The target was a DUF2730 family protein.

Target sequence: MTNQNFTDPLKIWKEIYDTNEKFFGKMVNDSVQKEEFSSWMGTILDFNLYCKKMLNDQSKLFLDANNFPSKDDIASVASMVVNVEAKVDALEEQLDNQQSSEVDVLSLKKDVTKLKTDTKSIQTQIGEVKSTLSNIEELLKKITSEK

Starting minibinder sequence: SSEEIEKLLQELKEALERFKDSEDKEEMKRLMNRMQVIITKLLLLHAEAQLGLDPELVERLMKEADEAENPFAKFRAVMEIIKKRVDEVEAANN

The two are predicted to dock like this:
């Protein structure tokens, strides 16, 4: 258990079993050394960190396998939508400032307004997806005994 | 549960620190027994999560670990159960 190879959990469980047999024999002979027992307990603490990481990785694999986006994926999309909204607002301001007959400004303003409305609708839908993902994440944590 | 695992880990860390600082053989013996109970419970919770050990069995064995007169013997009995479960999971993966 002192090595760092935790890629095979069944092997780790077997190592814990083998080490326990060694300490059980030493307990019968009253020969357990303080430093040796302390090292064994330290190994158990390290093993628990590995188990927590593995449970977190399993939760991520379940979300990926079911084609659900992560919270990070949704945050990235929300950021892109904010950037698009800012660009649309800048275009609308440019059109308003020109107010010339060189381009069909009324048609362009109508299109820009439609884009703003669509962007707001998308932001609302993203918020709903974020809420749903949070609920799913909570349920997955309960299934894996994280709460 | 995740909360129970963290509580047990904190208790284990505290007991281990006291054990390392202790020069009283009776205190060291009590701390070894306490730590043995804690690791029995930790391994049961991880076996439930990783190996699919039966939750009702885990709950029963957790209580037995708290009540055991010889924590090292109880730990060994629990590890035999976990070893059997490991063998079952290995066979299913083949």
């Amino acid at each position: 258990m002192t090595n760092q190879n935790f890629t095979d959990p069944l092997k780790i469980w077997k190592e814990i079993y083998d080490t326990n047999e060694k300490f059980f024999g030493k307990m019968v002979n009253d020969s357990v050394q303080k430093e040796e027992f302390s090292s064994w307990m330290g190994t158990i603490l390290d093993f628990n960190l590995y188990c927590k990481k593995m449970l977190n990785d399993q939760s991520k694999l379940f979300l990926d396998a079911n084609n659900f986006p992560s919270k990070d994926d949704i945050a990235s999309v929300a950021s892109m939508v904010v950037n698009v909204e800012a660009k649309v607002d800048a275009l609308e301001e440019q059109l308003d400032n020109q107010q010339s007959s060189e381009v069909d400004v009324l048609s362009l303003k109508k299109d820009v307004t439609k884009l703003k409305t669509d962007t707001k609708s998308i932001q609302t839908q993203i918020g709903e997806v974020k809420s749903t993902l949070s609920n799913i994440e909570e349920l997955l944590k309960k299934i894996t005994s994280e709460k | 549960s995740s909360e129970e695992i963290e509580k047990l880990l904190q208790e284990l860390k505290e007991a281990l620190e006291r054990f390392k600082d202790s020069e009283d053989k009776e205190e060291m013996k009590r701390l070894m027994n306490r730590m043995q109970v804690i690791i029995t419970k930790l391994l049961l919770l991880h076996a439930e999560a990783q190996l699919g050990l039966d939750p009702e069995l885990v709950e029963r064995l957790m209580k037995e670990a708290d009540e055991a007169e010889n924590p090292f013997a109880k730990f060994r009995a629990v590890m035999e159960i976990i070893k059997k479960r490991v063998d079952e999971v290995e066979a299913a993966n083949n």

All structures and binding outcomes here are computed predictions, with no experimental measurements behind them.

## Variant 1

In silico, mutating binder Gln36 to Thr and Glu80 to Lys greatly improved affinity over the starting design. The start had no reliably placed binding mode, whereas the variant did, with Thr36 in helix 2 grazing target Phe37 and Lys80 in helix 4 grazing target Tyr17. Such light contacts did not explain so large a gain, and neither mutation was tested alone. Both were carried forward in the current lead.

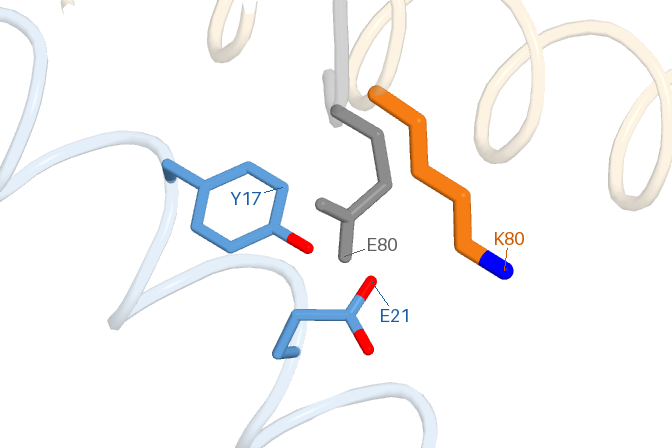
Binder Glu80 to Lys beside target Tyr17 and Glu21, with the old side chain in gray, the new one in orange and target residues in blue. Only one of the repeated predictions is pictured each time, with dashes for its possible hydrogen bonds; the text goes by what most predictions agree on, which may be fewer bonds.

## Variant 2

Per the model, binder Phe75 to Met probably lowered affinity relative to the current lead. From helix 4, Phe75 had rested against target Asn20, Phe24 and Trp40, of which Met kept only Trp40. Elsewhere, binder Arg76 and Met79 gained packing with target Glu21 and Ile16, respectively, while binder Lys13 lost target Leu49. A flexible side chain presumably covered this largely aromatic patch less well than a flat ring.

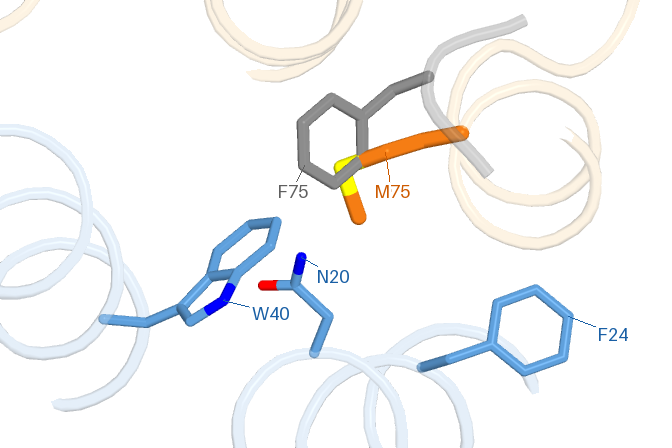
Binder Phe75 to Met, with target Asn20, Phe24 and Trp40.

## Variant 3

As a variant of the current lead, Ser1 to His was predicted to be a weaker binder. Neither residue, in the loop at the binder's N terminus, made a persistent contact with the target, so the contacts left the decline unexplained.

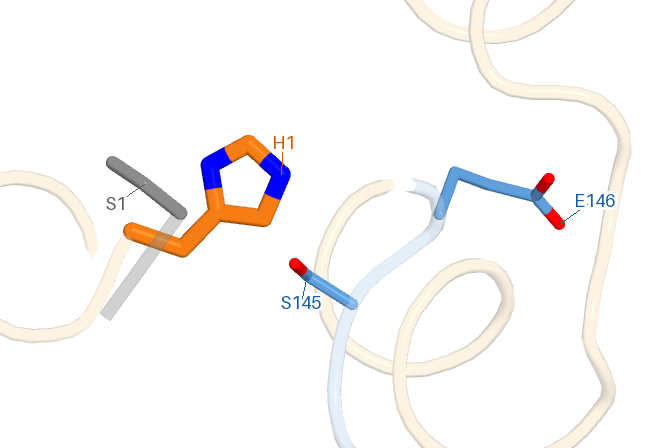
Binder Ser1 to His, with target Ser145 and Glu146.

## Variant 4

Benchmarked against the current lead, the variant combining Glu6 to Asn and Arg76 to Tyr ranked far lower for predicted binding. Binder Glu6 in helix 1 had formed a salt bridge with target Lys52, while binder Arg76 in helix 4 had formed another with target Glu21 and lain against target Phe24. The variant could not be placed reliably. Removing both charges plausibly cost both ion pairs, although each mutation's share was unresolved.

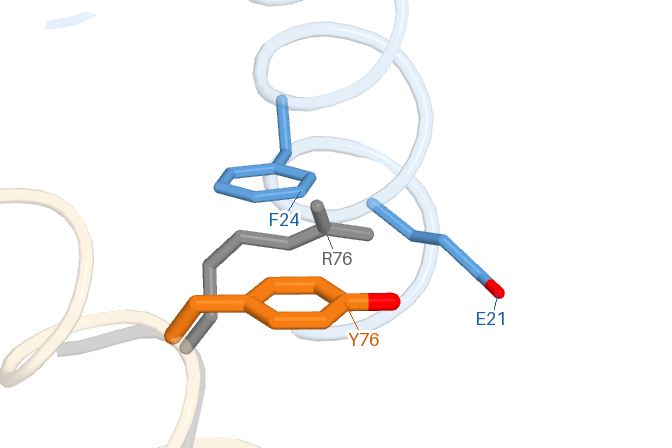
Binder Arg76 to Tyr, with target Glu21 and Phe24.

## Variant 5

With binder Phe75 to Ser, computed affinity declined sharply relative to the current lead. The ring that had met target Asn20, Phe24 and Trp40 was gone, and no well-defined complex emerged. Small, polar Ser fared worse than Met had, suggesting that this position needed hydrophobic bulk, preferably aromatic.

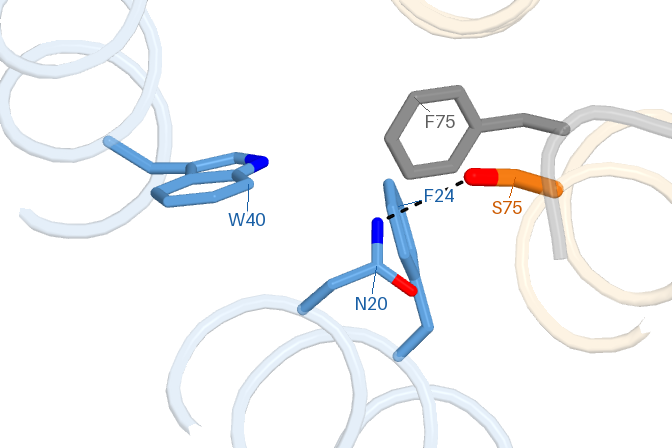
Binder Phe75 to Ser, with target Asn20, Phe24 and Trp40.

## Variant 6

According to the model, binder Lys80 to Leu probably reduced affinity compared with the current lead. Leu settled against target Tyr17, which Lys had only brushed, and binder Phe72 gained target Trp40, but binder Leu9 lost target Lys52. More local packing therefore brought no net benefit. The charge of Lys may have suited this part of helix 4, although no salt bridge supported that idea.

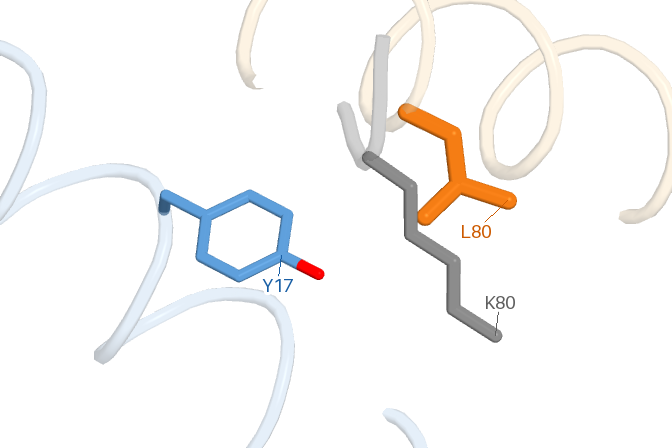
Binder Lys80 to Leu, with target Tyr17.

## Variant 7

Introducing Phe72 to Asn and Val86 to Glu into the current lead gave a much weaker predicted binder. Along helix 4, binder Phe72 had contacted target Phe24, Met27 and Phe37, and binder Val86 had contacted target Leu10, Trp13 and Lys14. The variant had no dependable binding mode. Polar groups would be costly to bury in either mostly hydrophobic patch, but the two effects could not be separated.

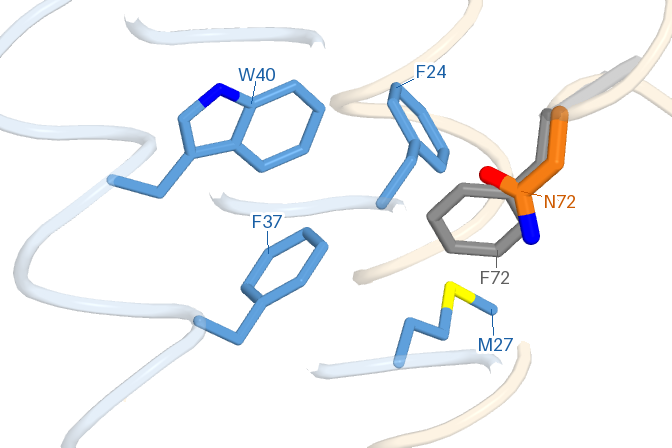
Binder Phe72 to Asn, overlaid on the earlier design's pose, with target Phe24, Met27, Phe37 and Trp40.

## Variant 8

Compared with the current lead, the variant carrying Ser1 to Asp and Leu42 to Val ranked lower for modelled binding. Binder Asp1 made a glancing contact with target Ser145, where Ser had no stable partner. In helix 2, binder Leu42 had pressed against target Asn48, which Val scarcely reached. Binder Leu9 also lost target Leu49 and Lys52, and binder Leu12 lost target Met41. The shorter Val may have loosened the fit, though neither mutation was isolated.

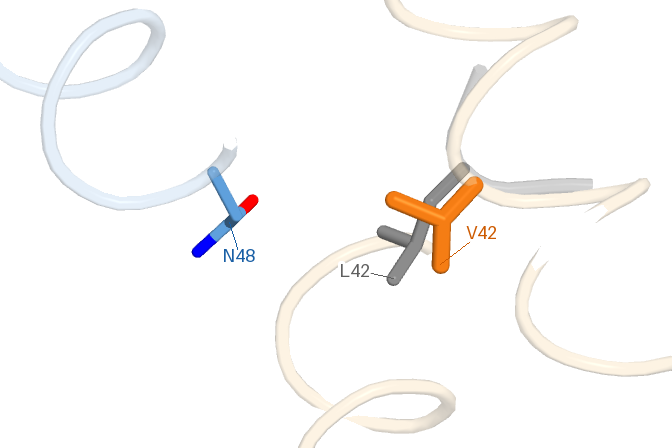
Binder Leu42 to Val, with target Asn48.

## Variant 9

In silico, the affinity of the Glu90 to Lys variant fell far below that of the current lead. Binder Glu90, late in helix 4, had leaned on target Leu10 and formed a salt bridge with target Lys14. After the charge reversal, the binder's placement became uncertain, probably because an attraction had been replaced by repulsion between two lysines.

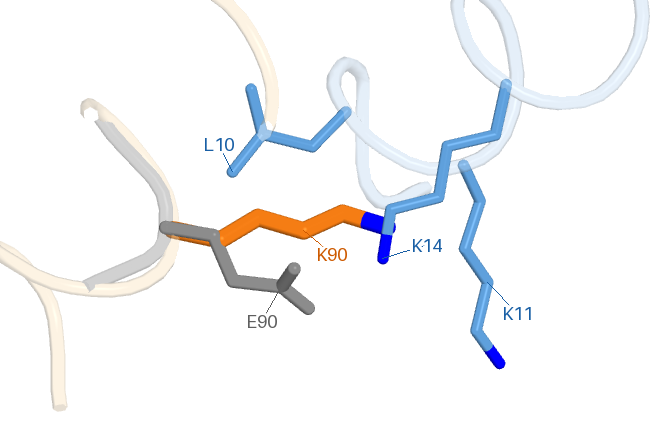
Binder Glu90 to Lys, overlaid on the earlier design's pose, with target Leu10, Lys11 and Lys14.

## Variant 10

Per the model, binder Glu6 to Trp probably lowered affinity by a wide margin against the current lead. Bulky, neutral Trp could not reproduce the salt bridge to target Lys52, and no convincing complex was obtained. Together with Variant 4, this suggested that the negative charge mattered, although crowding by the indole ring may also have contributed.

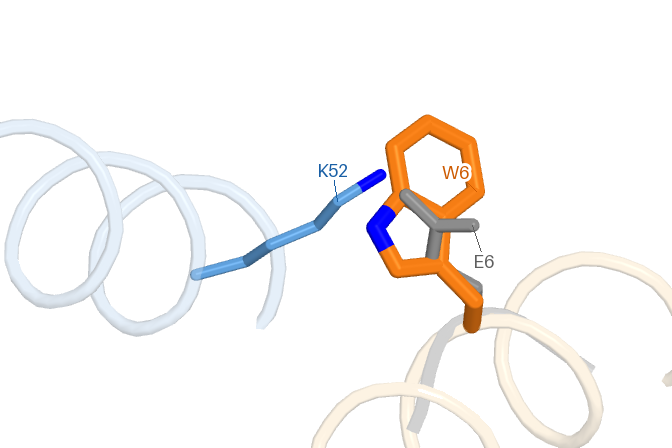
Binder Glu6 to Trp, overlaid on the earlier design's pose, with target Lys52.

## Variant 11

With Leu12 to Tyr and Ile39 to Val, the binder was predicted to be far weaker than the current lead. In helix 1, Tyr12 kept the contacts of Leu with target Met41 and Leu45 and added a hydrogen bond to the Met41 backbone. In helix 2, Val39 kept target Ile44 but lost target Trp40 and Met41. Binder Leu9, Lys13 and Leu16 also lost target Asn48, Leu49 and Met41, respectively. The larger Tyr may have displaced helix 1, but the paired mutations prevented a firm attribution.

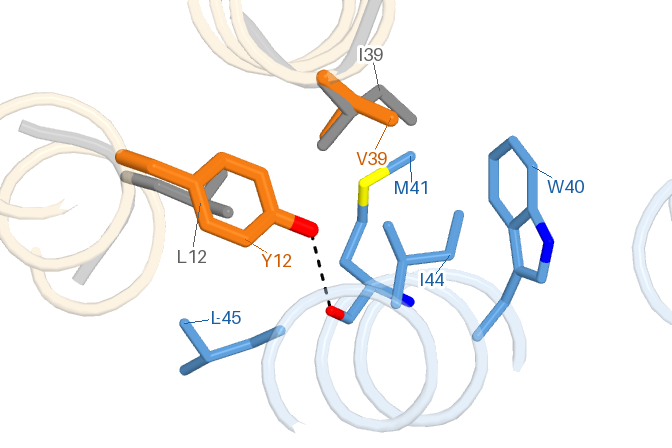
Binder Leu12 to Tyr and Ile39 to Val, with target Trp40, Met41, Ile44 and Leu45.

## Variant 12

Benchmarked against the current lead, the Ala49 to Ser variant ranked lower for predicted binding. Binder Ala49 in helix 2 had lightly contacted target Leu55 and Thr144, and Ser kept only the faint Thr144 contact. A hydroxyl may have been a poorer neighbour for nonpolar Leu55, though such marginal contacts were thin evidence.

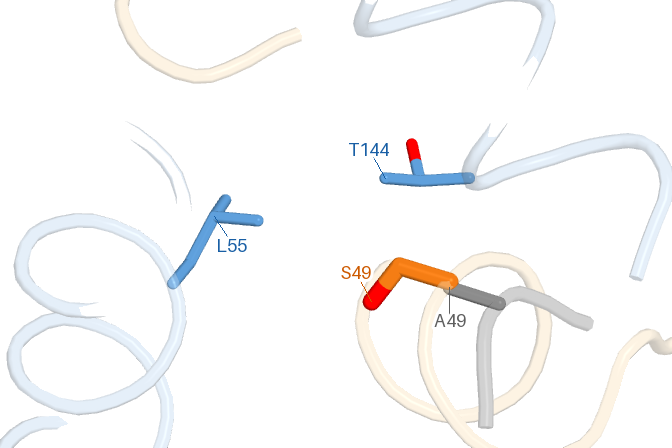
Binder Ala49 to Ser, with target Leu55 and Thr144.

## Variant 13

The computed affinity of the Leu43 to Gln variant improved over the current lead, which was still Variant 1. Binder Leu43 in helix 2 had lain against target Trp13 and Phe47. Gln gave up Trp13, kept Phe47 and formed a hydrogen bond with target Asn48. Its amide apparently suited a site where a polar target residue bordered aromatic ones. This variant became the current lead.

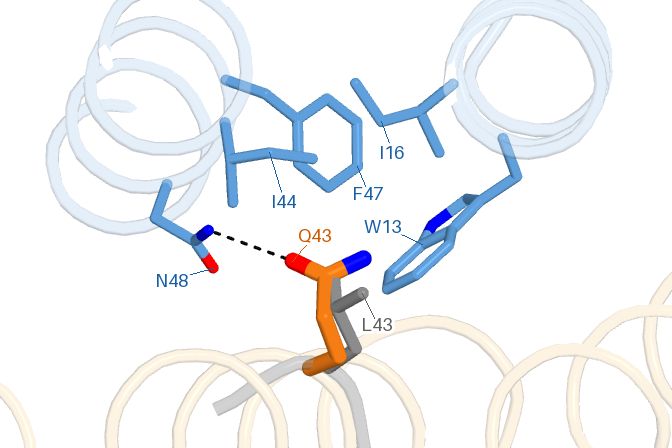
Binder Leu43 to Gln, with target Trp13, Ile16, Ile44, Phe47 and Asn48.

## Variant 14

According to the model, binder Ile39 to Ala probably boosted affinity over the current lead. Ile had contacted target Trp40, Met41 and Ile44, whereas Ala kept only Met41. However, binder Phe72 gained target Phe23 and Trp40, and binder loop residue Asn70 gained a hydrogen bond to target Asp30. The smaller side chain may have let the partners settle closer elsewhere. Tolerance of Ala also pointed to Tyr12 as the likelier liability in Variant 11, although Val39 was never tested alone. The mutation was retained in the current lead.

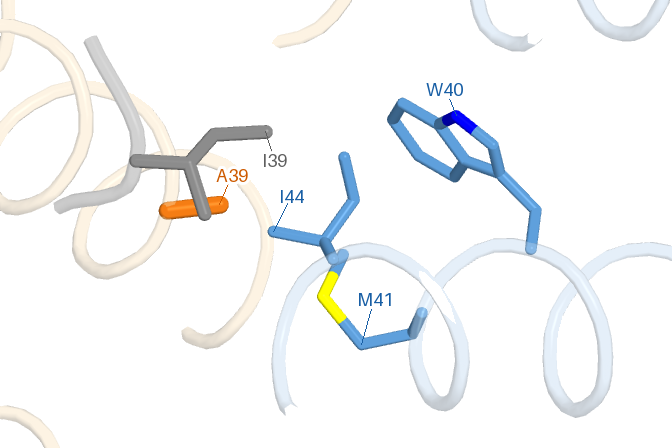
Binder Ile39 to Ala, with target Trp40, Met41 and Ile44.

## Variant 15

As a variant of the current lead, Lys20 to Leu with Lys80 to Ala was expected to bind far more weakly. Binder Lys20 in helix 1 had made a backbone hydrogen bond with target Lys34, and binder Lys80 had skimmed target Tyr17. The variant had no well-defined position on the target. Since a backbone bond need not depend on the side chain, the contacts did not readily explain the loss. Removing two positive charges may have mattered, but neither mutation could be singled out.

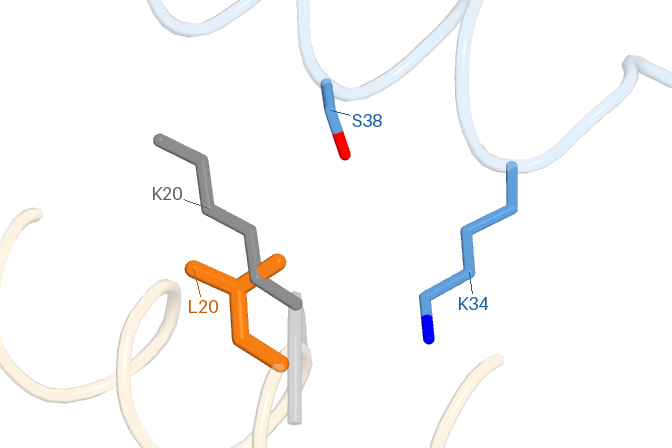
Binder Lys20 to Leu, overlaid on the earlier design's pose, with target Lys34 and Ser38.

## Final design and target preferences

The best design overall was Variant 14, which carried Gln36 to Thr, Ile39 to Ala, Leu43 to Gln and Glu80 to Lys. It ranked far above the start for predicted binding and had a confidently modelled interface.

Final sequence: SSEEIEKLLQELKEALERFKDSEDKEEMKRLMNRMTVIATKLQLLHAEAQLGLDPELVERLMKEADEAENPFAKFRAVMKIIKKRVDEVEAANN

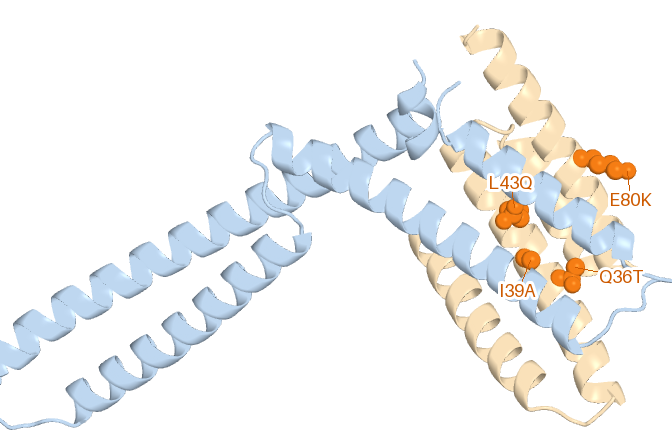
The whole final complex, with the target in pale blue, the binder in pale orange and side chains that differ from the start as orange spheres.

The predictions favored a broad, mostly hydrophobic face built from binder helices 1, 2 and 4. Aromatic binder residues Phe72 and Phe75 covered the patch around target Phe24 and Trp40, while nonpolar binder Met79, Ile82 and Val86 met target Trp13. Binder Leu9, Leu12 and Leu16 followed the target helix bearing Met41, Leu45 and Leu49. In binder helix 2, the preferred residues were small Ala at 39 and 49, Gln at 43 to hydrogen-bond with target Asn48, and, less certainly, Leu at 42.

The predictions also favored complementary charges, pairing binder Glu6, Arg76 and Glu90 with target Lys52, Glu21 and Lys14, respectively. Binder Ser1 and Lys80 were preferred without a clear structural reason. Single mutations argued against removing the charge at binder position 6, reversing it at 90 or giving up the ring at 75. Paired mutations argued more tentatively against polar residues at 72 and 86, extra bulk at 12, and loss of the positive charges at 20 and 76.